# Designing a nanobody against a bacterial Rieske protein

The target is a bacterial Rieske domain-containing protein, from a family known for carrying iron-sulfur clusters.

Target sequence: MGSYVKVGSEGDVALGTVKCVRTGDRRIALFNERGTLVAYDDACTHVGGPLSEGLCEDGTITCLWHGAKFRIADGEPLTPPAGGKLRGYPVRVHAGVIEIEIDP

Starting nanobody: QVQLVESGGGLVQAGASLRLSCAASGSISDSDIHLLGWYRQAPGKQRELVAAIITIGGTINYADSVKGRFTISRDRAKNMVYLQMNSLKPEDTAVYYCNFKIYVGGSFHNSWGQGTQVTVSS

Predicted structure:
Amino acid sequence: MGSYVKVGSEGDVALGTVKCVRTGDRRIALFNERGTLVAYDDACTHVGGPLSEGLCEDGTITCLWHGAKFRIADGEPLTPPAGGKLRGYPVRVHAGVIEIEIDP
Amino acid sequence: QVQLVESGGGLVQAGASLRLSCAASGSISDSDIHLLGWYRQAPGKQRELVAAIITIGGTINYADSVKGRFTISRDRAKNMVYLQMNSLKPEDTAVYYCNFKIYVGGSFHNSWGQGTQVTVSS
Repeated sequence: MGSYVKVGSEGDVALGTVKCVRTGDRRIALFNERGTLVAYDDACTHVGGPLSEGLCEDGTITCLWHGAKFRIADGEPLTPPAGGKLRGYPVRVHAGVIEIEIDP
Repeated sequence: QVQLVESGGGLVQAGASLRLSCAASGSISDSDIHLLGWYRQAPGKQRELVAAIITIGGTINYADSVKGRFTISRDRAKNMVYLQMNSLKPEDTAVYYCNFKIYVGGSFHNSWGQGTQVTVSS
């Protein structure tokens, strides 16, 4: 059973951009994909490069360490050396607050 | 410390061409640069990607709105980045910013220029 935790406020992540947010020990890449907030582990599935520092463009995110590219909508790897699908987190906006569901 | 200076902007008519230049000054190692490119911001809009080179692998990315019209290039020896802008449209009117993203000391750092205005009249 997970719980929703605050990671930001509505409007913090501009359209087509990504922001790194933290909760406890976790780094989360929070994307605004065409008005929908999508959250994944910030660590690239190759060797952990920070996705939030990557190039966010046309529904994709490219890690700048080795060029692994992912589709933002569902986290699917699009190019090598991506190691696998990004691990996602449910996101909601509640009373103007961005929350993600995290297991304890 | 890296400083970026854009040049080449101006007022032109639709259909014209412009070439933007970005000069990087300061002490910078080529191997530290991970992304370099051009962004633009029109009045009342957020800054958006125009074109970028991801240095590992040399991958070039363009915004859909400029594909086939704009070409990004670099001169590594001179630390220069260029944007060739052909078939300009009024929708291309914006301040154009050069960006270098550099990985040093275990973290990424963005350097931005002050911008150069491009105005395309209909």

Residues are numbered sequentially along each chain, without an antibody numbering scheme. All structures and binding outcomes here are computed, and none comes from an experiment.

The site on the target combines the nonpolar side chains of Pro50, Leu55, Leu64 and Trp65 with polar Thr62 and His66 and acidic Glu53, Glu57 and Asp58. The binder meets it with its three CDR loops and part of its framework. Each variant is compared with the template, the best design so far. Mutations are always in the binder.

## 1. Positions 61 and 108

Problem: Asn61 in CDR2 touches target Leu55, and Phe108 in CDR3 lies against target Pro50, Glu53, Leu64 and Trp65. What follows from asparagine 61 to phenylalanine with phenylalanine 108 to asparagine?

Solution: Predicted affinity is far lower, and no reliable binding arrangement emerges. Losing a ring from a largely nonpolar patch is a plausible cause, though added bulk at 61 may contribute.

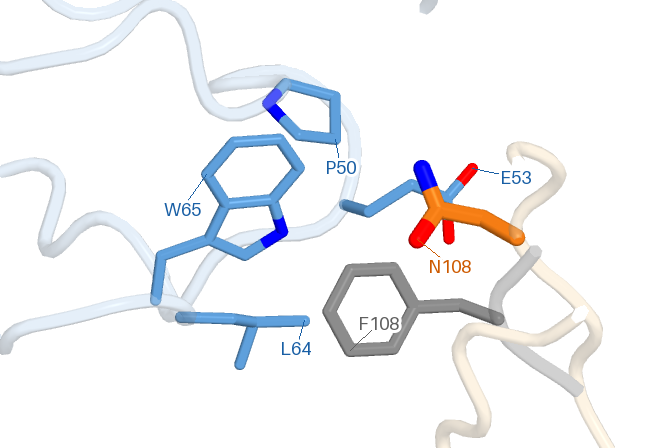
Phenylalanine 108 to asparagine by target Pro50, Glu53, Leu64 and Trp65, with the old side chain gray, the new one orange and target residues blue. Each close-up shows one of several predicted models, with close polar atoms joined by dashes; the description keeps to bonds found in a majority of the models.

## 2. Positions 56 and 103

Problem: Ile56 in CDR2 contacts target His66, and Tyr103 in CDR3 contacts target Trp65. What about isoleucine 56 to valine with tyrosine 103 to glycine?

Solution: The variant ranks lower in the prediction, with its placement uncertain. Both mutations remove atoms beside these target rings, and glycine may also loosen CDR3.

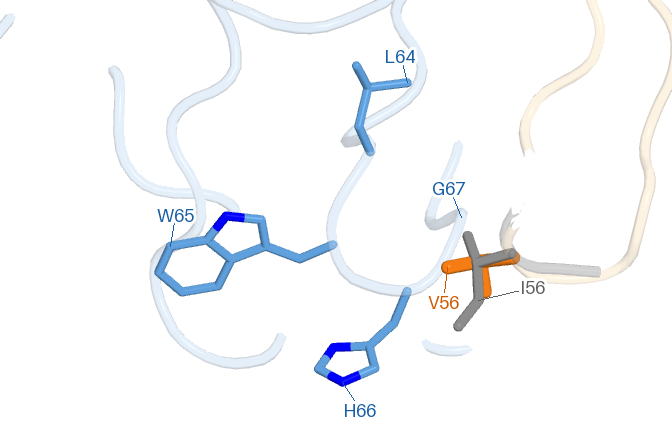
Isoleucine 56 to valine near target Leu64, Trp65, His66 and Gly67.

## 3. Positions 35 and 108

Problem: Leu35 in CDR1 sits against target Leu55 and Leu64, and Phe108 covers the patch around target Pro50. How does leucine 35 to arginine with phenylalanine 108 to histidine fare?

Solution: The pair is predicted to weaken binding greatly, and the complex is poorly defined. A charge between two leucines is probably costly, as may be a smaller, more polar ring at 108.

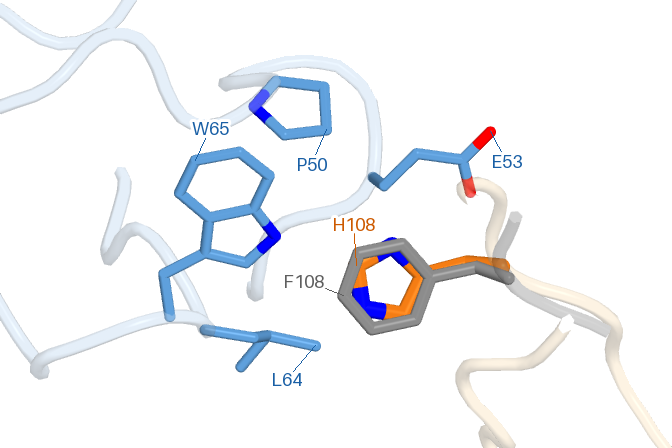
Phenylalanine 108 to histidine, overlaid on the template's pose, with target Pro50, Glu53, Leu64 and Trp65.

## 4. Positions 101 and 108

Problem: Lys101 in CDR3 forms a salt bridge and a backbone hydrogen bond with target Glu53 and touches target Leu64, as Phe108 does. What comes of lysine 101 to glycine with phenylalanine 108 to leucine?

Solution: The variant comes out far behind in the prediction and finds no dependable position. Glycine cannot make lysine's bonds and leucine lacks a flat face, so either loss could matter.

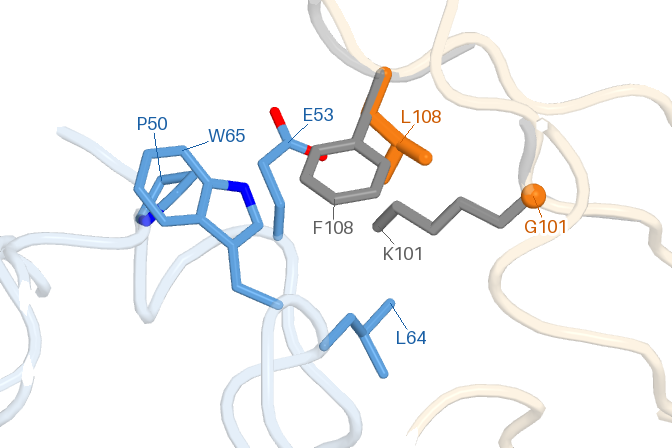
Lysine 101 to glycine and phenylalanine 108 to leucine, overlaid on the template's pose, with target Pro50, Glu53, Leu64 and Trp65.

## 5. Position 56

Problem: Ile56 touches only His66 on the target. What does isoleucine 56 to tyrosine do?

Solution: It is predicted to strengthen binding, and this variant becomes the template. Tyr56 reaches target Trp65 as well as His66, although binder Ala52 loses contact with target Leu55. A broad aromatic side chain probably suits these neighboring rings.

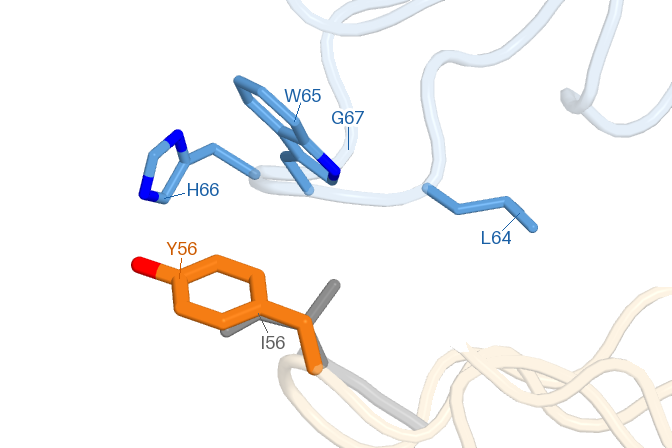
Isoleucine 56 to tyrosine near target Leu64, Trp65, His66 and Gly67.

## 6. Positions 54 and 108

Problem: Ile54 in CDR2 nestles against target Leu55, Thr62 and Leu64, while Phe108 lies by target Pro50. What is the effect of isoleucine 54 to tyrosine with phenylalanine 108 to tyrosine?

Solution: The variant scores far below the template in the prediction, with no trustworthy arrangement. A ring may fit isoleucine's space poorly, or the added hydroxyl at 108 may be unwelcome.

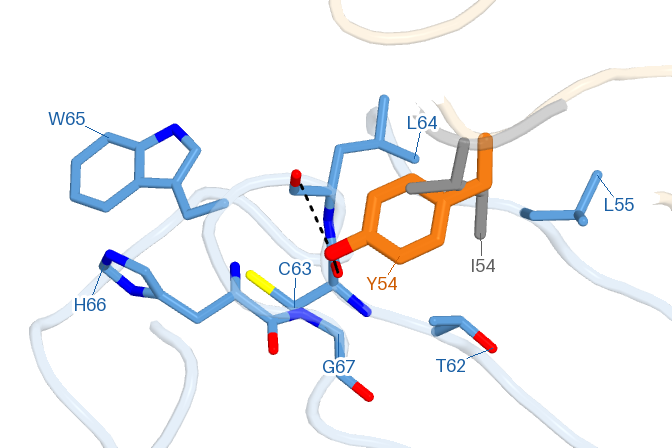
Isoleucine 54 to tyrosine amid target Leu55, Thr62, Leu64, Trp65 and His66.

## 7. Positions 54 and 56

Problem: Ile54 meets target Leu55, Thr62 and Leu64, and Tyr56 meets target Trp65 and His66. How about isoleucine 54 to leucine with tyrosine 56 to glutamate?

Solution: Predicted affinity is much lower, and the binder's position is unresolved. Glutamate gives up the aromatic contact, while leucine's different branching may spoil a close fit.

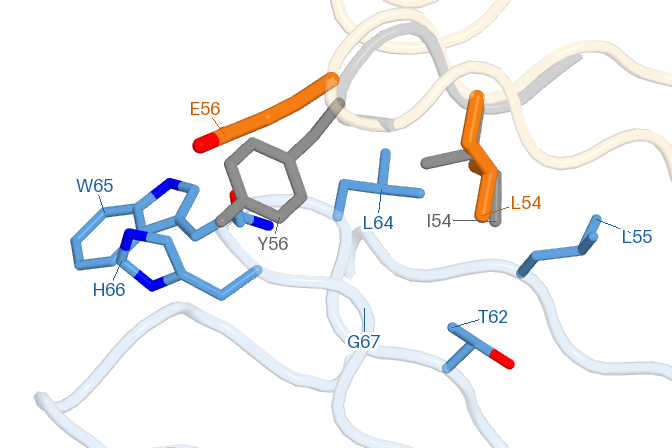
Isoleucine 54 to leucine and tyrosine 56 to glutamate, overlaid on the template's pose, with target Leu55, Thr62, Leu64, Trp65 and His66.

## 8. Positions 61 and 103

Problem: Asn61 touches target Leu55, and Tyr103 now only grazes target Trp65. What follows from asparagine 61 to serine with tyrosine 103 to glutamate?

Solution: The variant comes out ahead in the prediction and is the new template. Ser61 hydrogen-bonds to target Glu57, Glu103 to target Trp65, and binder His34 to the backbone of target Leu64. Phe108 loses touch with target Leu64 and Trp65. The new bonds plausibly outweigh that loss, but neither mutation can be credited alone.

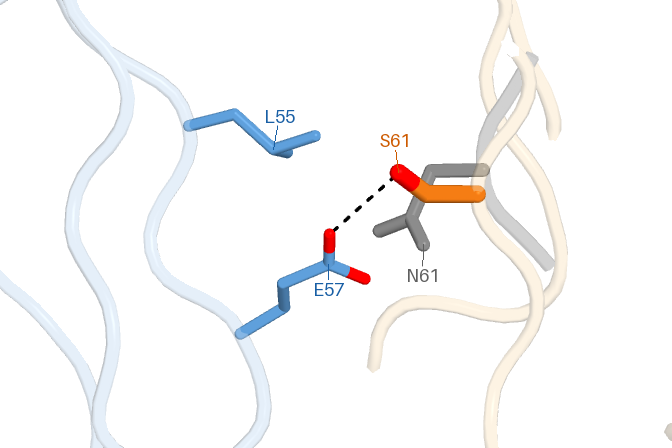
Asparagine 61 to serine beside target Leu55 and Glu57.

## 9. Positions 56 and 108

Problem: Tyr56 contacts target Trp65 and His66, and Phe108 retains target Pro50 and Glu53. What about tyrosine 56 to lysine with phenylalanine 108 to glutamate?

Solution: The variant ranks far lower in the prediction, without a credible binding geometry. Both rings are gone, and Glu108 may be repelled by target Glu53.

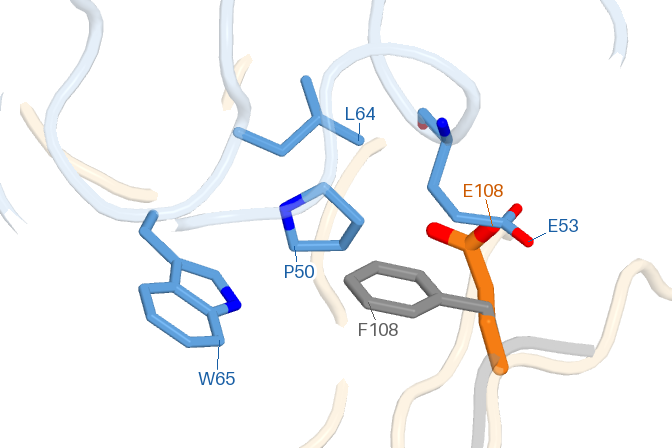
Phenylalanine 108 to glutamate, overlaid on the template's pose, with target Pro50, Glu53, Leu64 and Trp65.

## 10. Position 34

Problem: His34 in CDR1 touches target Leu64 and Trp65 and hydrogen-bonds to the Leu64 backbone. What does histidine 34 to tyrosine do?

Solution: This mutation alone is predicted to weaken binding sharply, leaving the placement in doubt. A longer rigid ring may be hard to accommodate here.

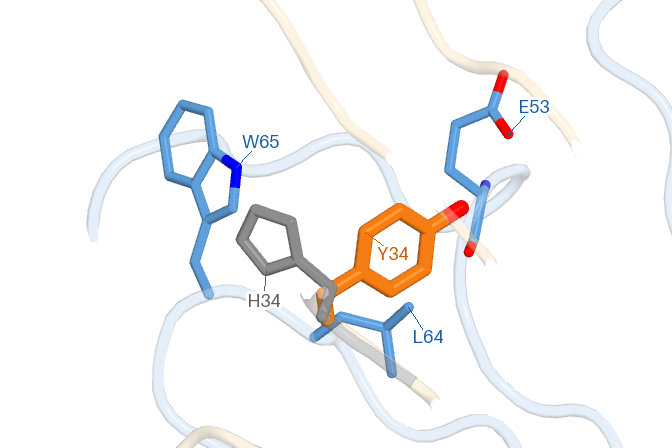
Histidine 34 to tyrosine, overlaid on the template's pose, with target Glu53, Leu64 and Trp65.

## 11. Positions 34 and 54

Problem: His34 and Ile54 both contact target Leu64. How does histidine 34 to valine with isoleucine 54 to tryptophan fare?

Solution: It falls far behind in the prediction, and no convincing complex forms. Valine may be too short to reach target Trp65, and tryptophan too bulky for position 54.

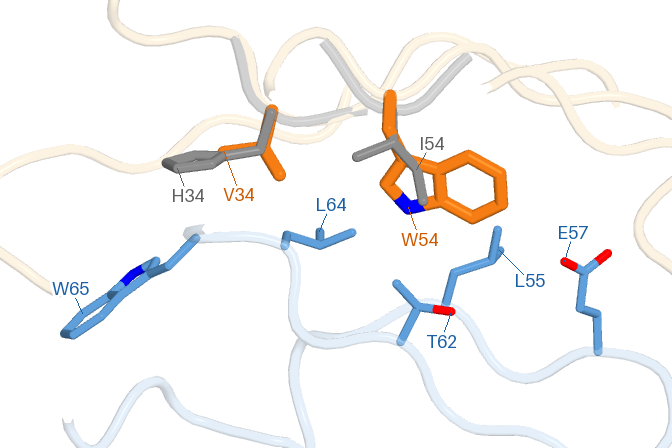
Histidine 34 to valine and isoleucine 54 to tryptophan, overlaid on the template's pose, with target Leu55, Glu57, Thr62, Leu64 and Trp65.

## 12. Positions 36 and 56

Problem: Leu36 in CDR1 has no consistent target contact, whereas Tyr56 spans target Trp65 and His66. What comes of leucine 36 to methionine with tyrosine 56 to methionine?

Solution: Predicted affinity is far lower. Met36 also stays off the target, and Met56 keeps Trp65 but loses His66. Phe108 regains target Leu64, yet the hydrogen bonds from binder His34 and Glu103 disappear. Tyrosine's ring may help hold those neighbors in place.

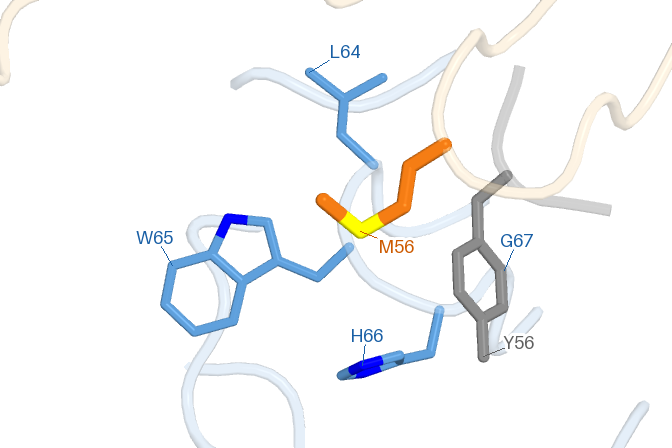
Tyrosine 56 to methionine near target Leu64, Trp65, His66 and Gly67.

## 13. Position 108

Problem: Phe108 rests against target Pro50 and Glu53. What is the effect of phenylalanine 108 to valine?

Solution: The variant scores far below the template in the prediction, and its docking is uncertain. Valine is also hydrophobic, so this single mutation suggests that the position needs size or a ring as well.

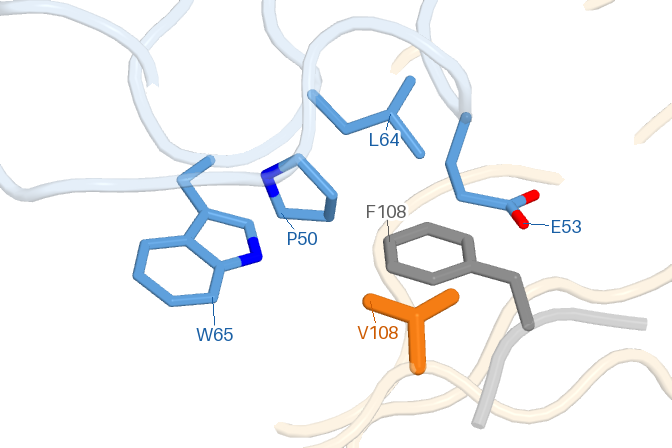
Phenylalanine 108 to valine by target Pro50, Glu53, Leu64 and Trp65.

## 14. Positions 34 and 108

Problem: His34 bonds to the backbone of target Leu64, and Phe108 touches target Pro50 and Glu53. What follows from histidine 34 to arginine with phenylalanine 108 to tryptophan?

Solution: The variant ranks higher in the prediction and becomes the template. Trp108 covers target Pro50, Glu53, Leu64 and Trp65, while Arg34 lies along Leu64 and Trp65 without histidine's hydrogen bond. Binder Lys101 gives up its salt bridge and Leu64 contact but gains a bond to the backbone of target Gly54. Broader coverage may explain the gain, though the two mutations' shares are unknown.

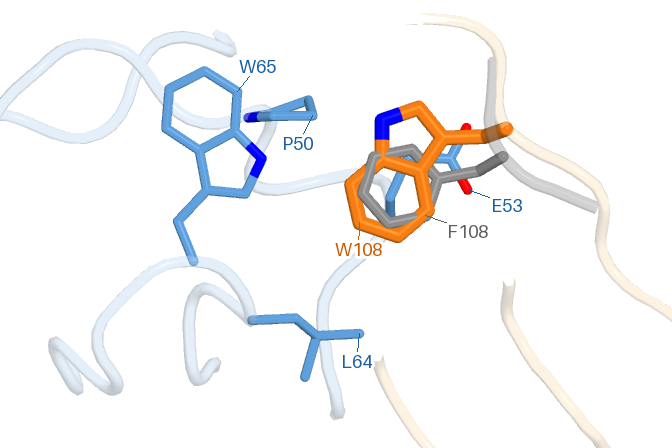
Phenylalanine 108 to tryptophan by target Pro50, Glu53, Leu64 and Trp65.

## 15. Positions 35 and 101

Problem: Leu35 contacts target Leu55 and Leu64, and Lys101 bonds to the backbone of target Glu53 and Gly54. What about leucine 35 to phenylalanine with lysine 101 to asparagine?

Solution: The pair is predicted to weaken binding greatly, and the binder sits differently. Phe35 touches both leucines and target Gly54, while Asn101 has no lasting target contact. Asparagine is probably too short, and the new ring may displace the binder.

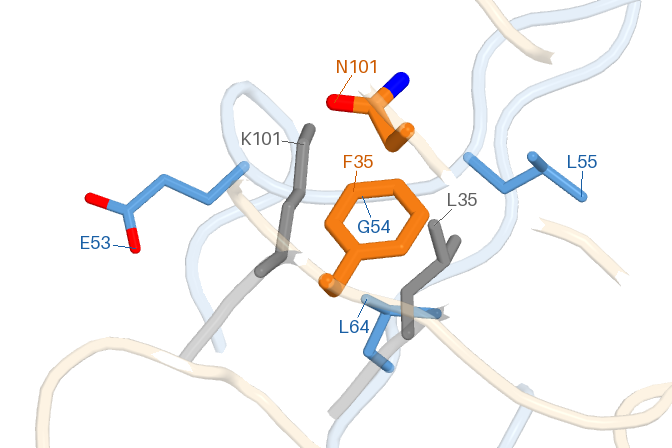
Leucine 35 to phenylalanine and lysine 101 to asparagine near target Glu53, Gly54, Leu55 and Leu64.

## 16. Position 36

Problem: Leu36 makes no sustained contact with the target. What does leucine 36 to methionine do alone?

Solution: Predicted affinity is essentially unchanged, so the template stays. Met36 remains off the interface, though binder Lys101 regains target Leu64. This points to position 56 as the likelier cause in variant 12, which had an earlier template.

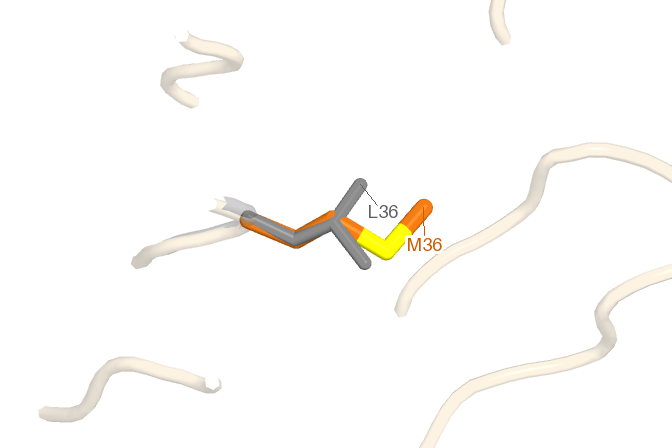
Leucine 36 to methionine, with no target residue close enough to draw.

## 17. Positions 34 and 103

Problem: Arg34 lies along target Leu64 and Trp65, and Glu103 touches and hydrogen-bonds to Trp65. How does arginine 34 to lysine with glutamate 103 to leucine fare?

Solution: It comes out far behind in the prediction. Lys34 keeps only Leu64, and Leu103 merely brushes Trp65. Binder Lys101 recovers its salt bridge to target Glu53 but loses its Gly54 bond. The looser hold on Trp65 is the likely cost.

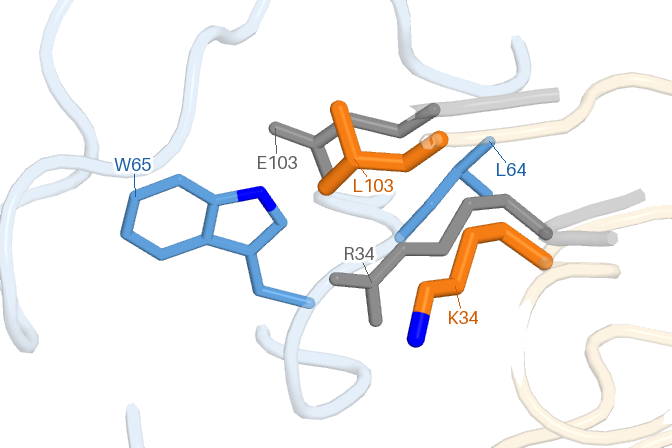
Arginine 34 to lysine and glutamate 103 to leucine beside target Leu64 and Trp65.

## 18. Positions 54 and 101

Problem: Ile54 touches target Leu55, Thr62 and Leu64, and Lys101 bonds to the backbone of target Glu53 and Gly54. What comes of isoleucine 54 to valine with lysine 101 to arginine?

Solution: The variant ranks lower in the prediction. Val54 retains only Leu64, while Arg101 keeps the Gly54 bond and touches Leu64 but loses the Glu53 bond. Even these conservative mutations appear to disturb the fit.

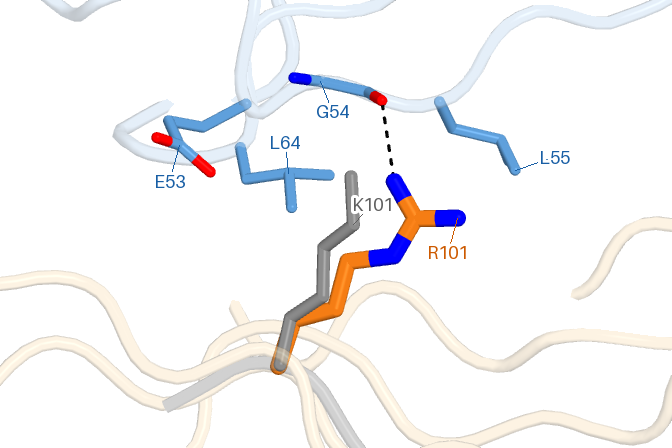
Lysine 101 to arginine near target Glu53, Gly54, Leu55 and Leu64.

## What the target wants

The best design is variant 14, carrying Arg34, Tyr56, Ser61, Glu103 and Trp108. It ranks far above the starting nanobody in the prediction, and its modelled interface is moderately confident.

Final sequence: QVQLVESGGGLVQAGASLRLSCAASGSISDSDIRLLGWYRQAPGKQRELVAAIITYGGTISYADSVKGRFTISRDRAKNMVYLQMNSLKPEDTAVYYCNFKIEVGGSWHNSWGQGTQVTVSS

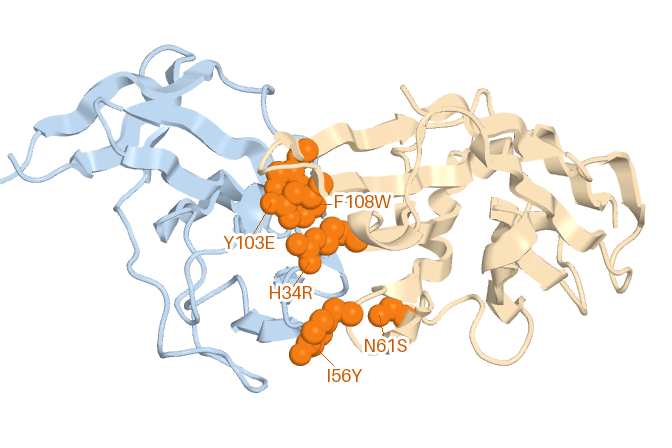
The final complex, with the target pale blue, the binder pale orange and side chains that differ from the start as orange spheres.

The predictions favor broad coverage of target Leu64 and Trp65. On the binder, that means tryptophan at 108 reaching across to target Pro50, tyrosine at 56 against target Trp65 and His66, and long, flexible arginine at 34. Aliphatic Leu35 and Ile54 suit the surface around target Leu55 and Leu64.

Polar contacts complete the favored interface: Ser61 to target Glu57, Glu103 to target Trp65, and Lys101 to the backbone of target Glu53 and Gly54, with no apparent need for a salt bridge. Framework Gln46 and Leu49 also touch the target, and binder Asp64 sits near like-charged target Asp58, but these positions are untested.

The predictions disfavor small or charged residues at 108, nonaromatic residues at 56, tyrosine at 34, and replacing Leu35, Ile54 or Lys101. Much of this advice rests on paired mutations; the most direct evidence is for tyrosine at 56 and against tyrosine at 34 and valine at 108.